# Side-chain changes in a minibinder against a PqqD family protein

The target is a PqqD family protein from Actinomycetes.

Target sequence: MRTTPAPGVTSRILENGHLELFVGDTGRRLQWGRVSAAVWIALRQHRGQCTAAADMLADLWDIDRINMRTEVEIRVDEWCDAGLMCRERD

Starting binder sequence: SNLQVAVIVNKKDIVSVLVEDGDKSSTFKAKAGSKDDKASVKKKKTKEGTEYTIKFTTDKGEITVKAISKDGDVIKIKIEN

The two are predicted to dock like this:
């Protein structure tokens, strides 16, 4: 599965380590914690490939790959449900 | 360019860093007190928590990131350049 940020959504890492997503069309700002910040960046690094991002994080943090894939999927589902991320077909 | 850094610290003082710098990215980990060709990490106790000073090189030069961790959680990140 491959994902992309929704159109008009930009991101930054705040001084407290949180992920801030900004929706340019509405002016909304939303925050997630430090692990979500890492997941977001990992997805960007891996062209939105969820498994590749999850496996890199699992190796980086010495976490079981199945558990890390689940953590990434939960966050992707949340971002997609909020209109902040899109899933690509195929 | 738009430099973004995520920092996670574990209980063994291993610092994980994910970097986005426009079209370029890098990810590494290092234990505090170590130095290699890609990065160095030092730690210092402060009143706010444990401060990690992370230095790494990009094609635009050396970047210094300071992260403060309290109770195993990073609570402050500052990029110095």
């Amino acid at each position: 599965m491959r994902t992309t940020p929704a159109p008009g959504v930009t991101s930054r890492i705040l001084e407290n380590g949180h992920l801030e997503l900004f929706v340019g069309d509405t002016g909304r700002r939303l925050q997630w914690g430090r692990v979500s910040a890492a997941v977001w960046i990992a997805l960007r690094q891996h062209r939105g490939q969820c498994t590749a991002a999850a496996d890199m994080l699992a190796d980086l943090w010495d976490i079981d790959r199945i558990n890390m894939r689940t953590e990434v999927e939960i966050r992707v589902d949340e971002w997609c449900d909020a209109g902040l991320m899109c899933r690509e077909r195929d | 360019s738009n430099l973004q850094v995520a920092v996670i610290v574990n209980k063994k003082d291993i610092v994980s860093v994910l970097v986005e710098d426009g079209d370029k990215s890098s990810t590494f980990k290092a234990k505090a007190g170590s130095k290699d060709d890609k990065a160095s990490v030092k730690k210092k106790k402060t009143k706010e928590g444990t401060e990690y000073t992370i230095k790494f090189t990009t094609d635009k030069g050396e970047i210094t990131v300071k992260a403060i961790s309290k109770d195993g959680d990073v609570i402050k990140i500052k990029i110095e350049n």

All structures and effects on binding described here come from computation, not experiment.

## A6→Y

As far as predicted binding goes, A6→Y is highly detrimental relative to the starting design, which serves as the reference. A6, on the binder's first strand, rests against the target's helical residue A38. With tyrosine, the complex cannot be modelled reliably, perhaps because the ring has no room there.

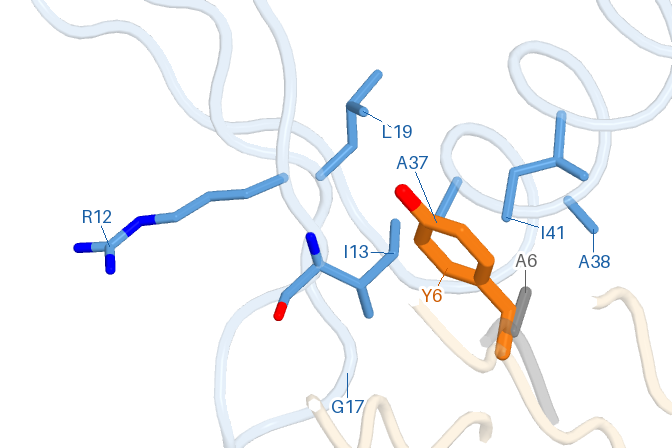
A6→Y laid onto the reference pose near target I13, A37, A38 and I41, with the old side chain gray, the new one orange and target residues blue. The close-ups each come from a single predicted structure, whose polar contacts are dashed; the description keeps to bonds found in a majority of the models.

## A6→E

With A6→E in place, the binder is predicted to fall far short of the reference. No dependable arrangement of the two proteins emerges. Glutamate would put both extra bulk and a charge against the nonpolar methyl group of target A38.

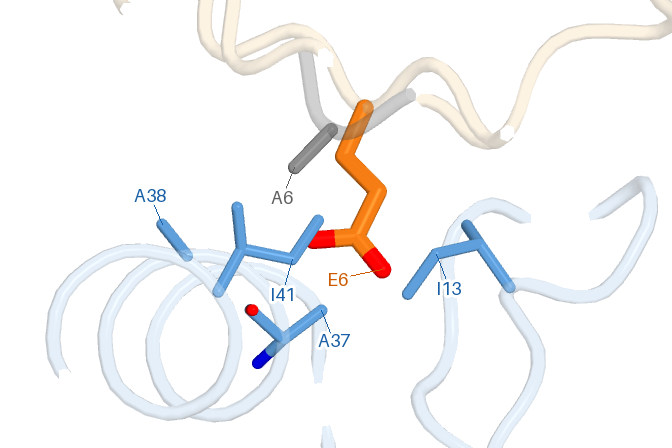
A6→E laid onto the reference pose near target I13, A37, A38 and I41.

## T27→L

The T27→L variant is expected to be a much worse binder than the reference. On the binder's third strand, T27 hydrogen-bonds to target Q45 and lies against M56 and L60. Leucine is larger and lacks the hydroxyl, which may explain why its placement on the target is uncertain.

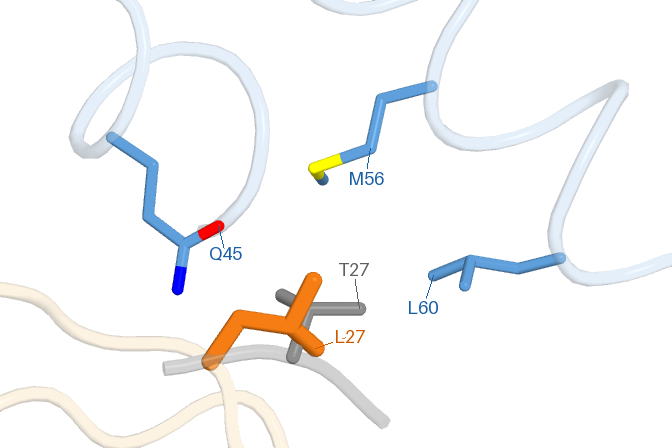
T27→L beside target Q45, M56 and L60.

## K29→F

For predicted binding, K29→F is very harmful. Binder K29, also on the third strand, leans on target L60, hydrogen-bonds to its backbone and forms a salt bridge with D62 in a loop. Phenylalanine can supply neither polar interaction, and the variant has no trustworthy modelled complex.

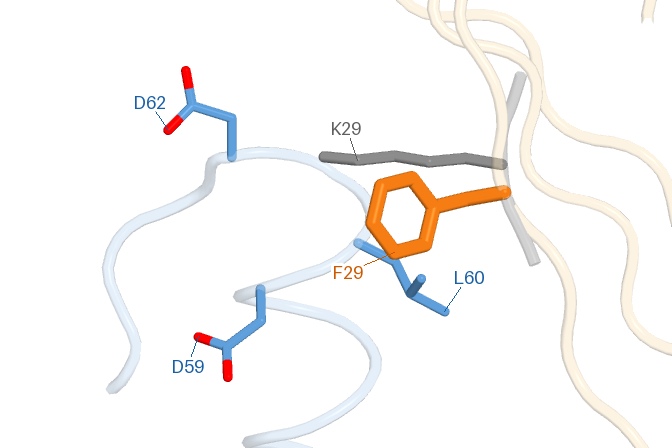
K29→F beside target D59, L60 and D62.

## T27→W

Carrying T27→W, the binder greatly underperforms the reference in the prediction. As with leucine, the binding arrangement is unresolved. Together these changes suggest that the site between target Q45, M56 and L60 suits a compact side chain with both polar and nonpolar parts.

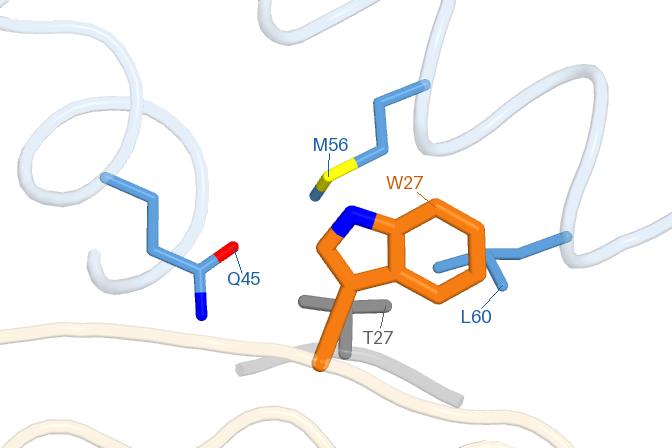
T27→W beside target Q45, M56 and L60.

## V19→L

The V19→L variant is predicted to be a better binder and becomes the reference. Before and after, this second-strand residue hydrogen-bonds to target Q45 through its backbone. Elsewhere, binder Q4 gains a hydrogen bond to target S11, while binder L18 loses contact with target A38. Leucine adds no contact itself, so it may act indirectly, by adjusting how the sheet sits.

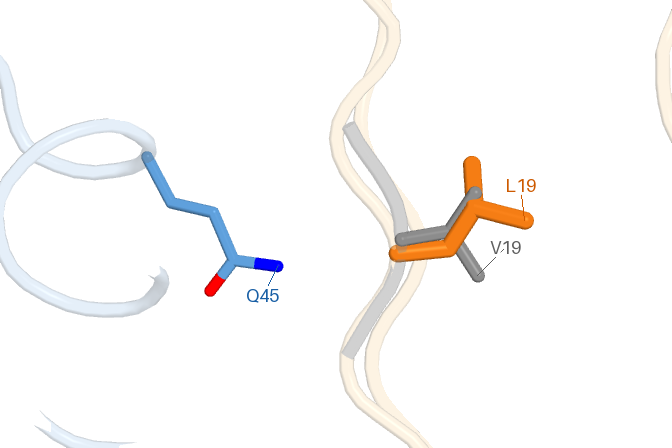
V19→L beside target Q45.

## K76→R

In terms of computed binding, K76→R is strongly detrimental. Either side chain, on the binder's seventh strand, only grazes the target's loop residues E15 and N16. Salt bridges appear from binder E20 to target R44 and from binder D73 to target R34, while binder S16 loses its hydrogen bond to target W61. That loss may contribute, but the contacts do not account for so large a drop.

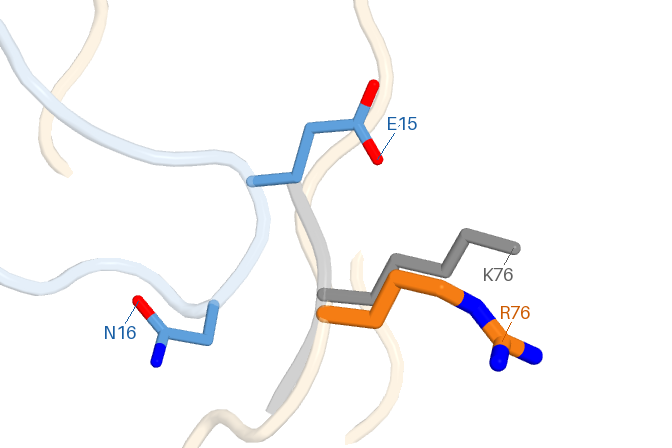
K76→R beside target E15 and N16.

## V5→L

With V5→L, the binder is expected to perform far below the reference. Both residues, on the first strand, make only marginal contact with target I13 and I41. A salt bridge forms between binder D73 and target R34, which leaves the decline unexplained.

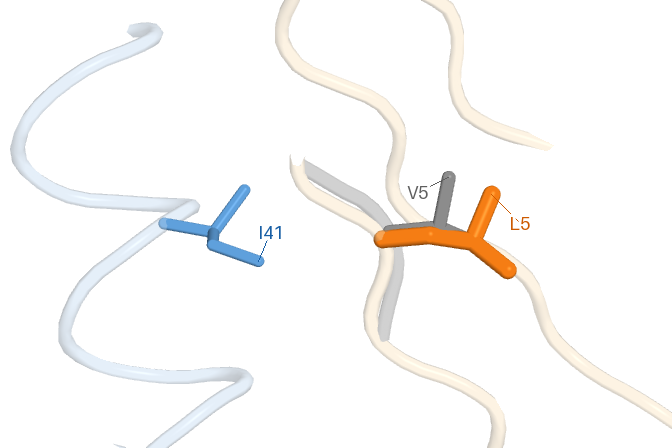
V5→L beside target I41.

## S16→Y

The S16→Y variant is a much weaker predicted binder than the reference. S16, on the binder's second strand, sits against target L60 and hydrogen-bonds to W61. Tyrosine keeps a hydroxyl but holds it much farther from the backbone, probably too far for this close contact. Its position on the target cannot be established.

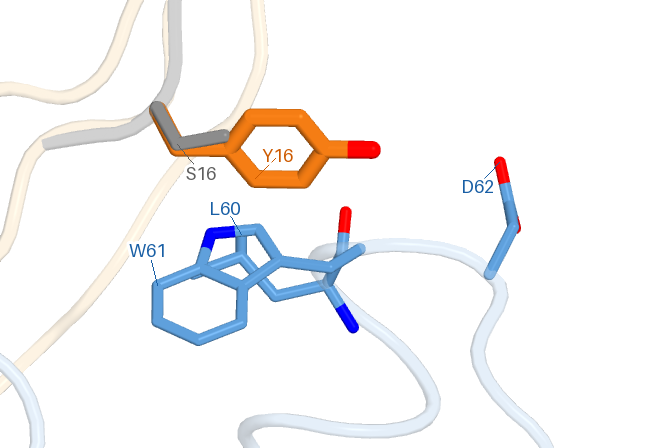
S16→Y laid onto the reference pose near target L60, W61 and D62.

## A6→P

Predicted binding suffers greatly from A6→P, and the modelled complex is unreliable. Proline lacks a backbone NH and may distort the binder strand facing target A38. Like tyrosine and glutamate, it is also larger than alanine, so tight space could underlie all three results.

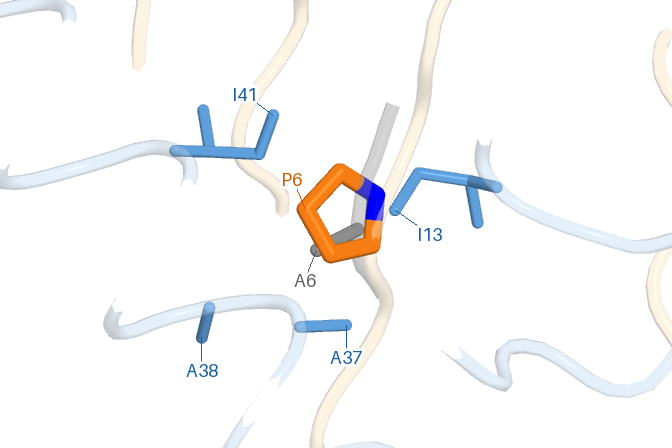
A6→P near target I13, A37, A38 and I41.

## Q4→M

With Q4→M added to V19→L, the binder outperforms the reference in the prediction and replaces it. Q4, on the first strand, hydrogen-bonds to target S11 and touches I13. Methionine gives up the hydrogen bonding but nestles among the target's strand residues S11, R12 and I13 and helical residues W40, I41 and R44. Its flexible, nonpolar chain plausibly fills this recess better.

Other gains may help too: binder N2 hydrogen-bonds to the target's S11 backbone, binder E20 meets target Q45, and binder D73 forms a salt bridge with target R34.

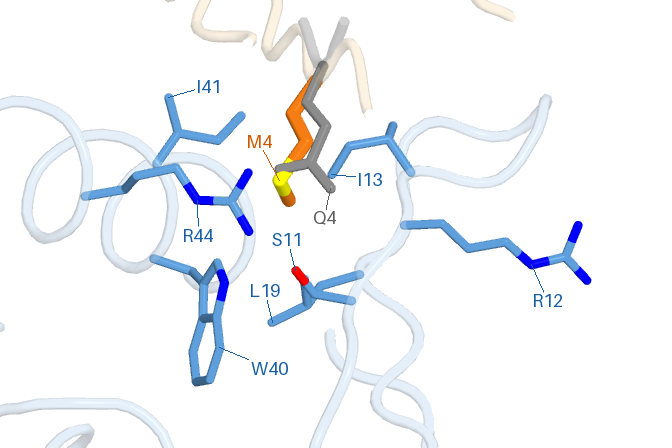
Q4→M among target S11, R12, I13, L19, W40, I41 and R44.

## S16→Y alongside M4

In this background, S16→Y gives a far worse predicted binder than the reference, again with no credible complex. Binder M4 evidently cannot compensate for disturbing the serine's fit against target L60 and W61.

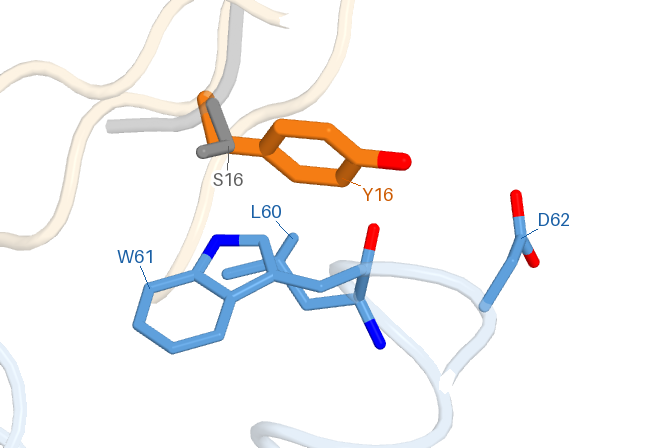
S16→Y laid onto the reference pose near target L60, W61 and D62.

## M4→V

As far as modelled binding goes, M4→V is severely detrimental. The broad contact between binder M4 and the target's recess gives way to an uncertain arrangement. Valine is nonpolar, but it is short and branched, and probably lacks the reach that methionine and glutamine share.

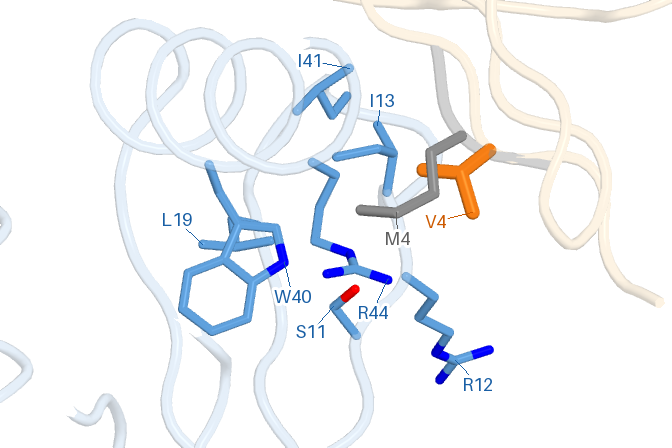
M4→V among target S11, R12, I13, L19, W40, I41 and R44.

## K29→R

With K29→R, the binder is predicted to underperform the reference. Arginine still leans on target L60, but the backbone hydrogen bond moves from L60 to D59, and the salt bridge from D62 to D59.

The surroundings shift too. Binder I8 trades target R34 for L60, and binder N10 meets target W61 and D62. Binder S16 loses its hydrogen bond to target W61, and binder L18 leaves target A42. The charge probably preserves more than phenylalanine does, but lysine's geometry seems to fit best.

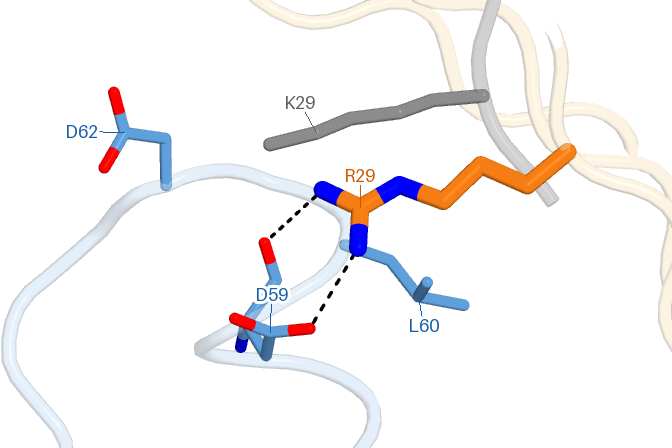
K29→R beside target D59, L60 and D62.

## V74→K

The V74→K variant is expected to bind less well than the reference. Valine, on the binder's seventh strand, brushes target N16 and R34, whereas lysine brushes only R34. Binder D73 exchanges its salt bridge with that arginine for a backbone hydrogen bond, and binder I75 moves against it. The added positive charge may disfavor the original pairing.

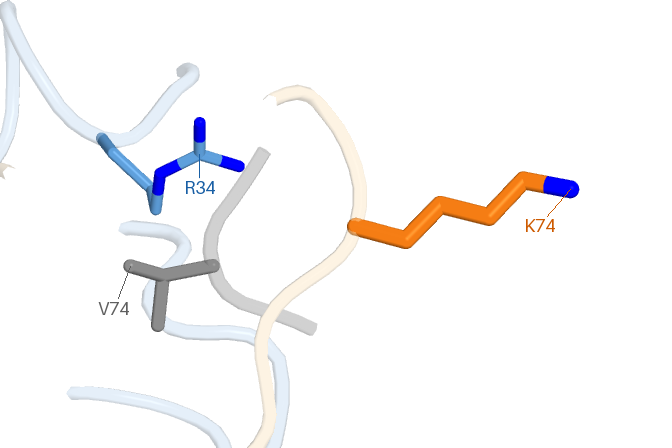
V74→K near target R34, with the old binder laid onto the new pose.

## D73→E

For predicted binding, D73→E is about neutral, and the reference stands. Binder D73, on the seventh strand, lies against target R34 and forms a salt bridge with it. Glutamate loses the close packing but keeps the bridge, suggesting that charge matters more here than length.

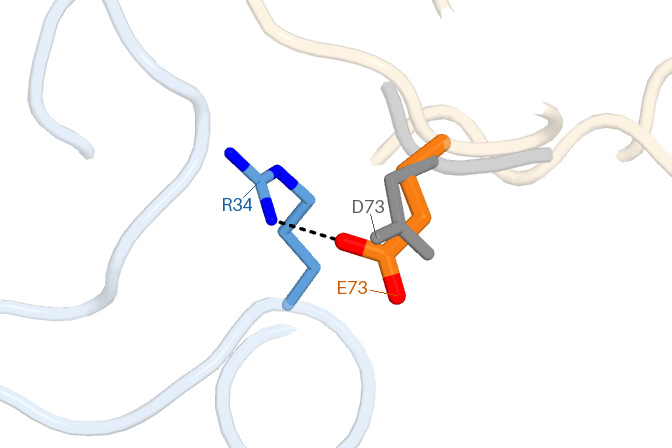
D73→E beside target R34.

## What the target wants from a binder

The best design carries V19→L and Q4→M. It has a confidently modelled interface and is predicted to bind far better than the starting design.

Final binder sequence: SNLMVAVIVNKKDIVSVLLEDGDKSSTFKAKAGSKDDKASVKKKKTKEGTEYTIKFTTDKGEITVKAISKDGDVIKIKIEN

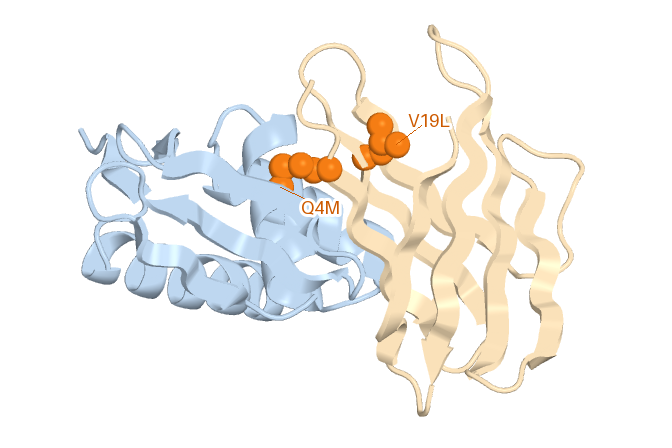
The final complex, with the target pale blue, the binder pale orange and the side chains that differ from the start as orange spheres.

The predictions favor a long, flexible, nonpolar side chain at binder position 4, filling the recess by target I13, W40 and I41. They favor leucine over valine at binder position 19, apparently for indirect reasons. Close to the target's helices, they favor small residues: alanine at 6 against A38, serine at 16 against L60 and W61, and threonine at 27 against Q45, M56 and L60. Charge is best supplied by lysine at 29, facing target D62, and either acidic residue at 73, facing target R34.

Binder I8 and L18 provide further nonpolar contact with the target's helices, and the backbone of binder I77 pairs with that of target E15, though these positions are untested.

The predictions argue against enlarging binder positions 6, 16 or 27, shortening position 4, replacing K29, or putting a positive charge at 74 near target R34. Even conservative changes at binder V5 and K76 are costly, so slight contact with the target does not mean that a position is free to vary.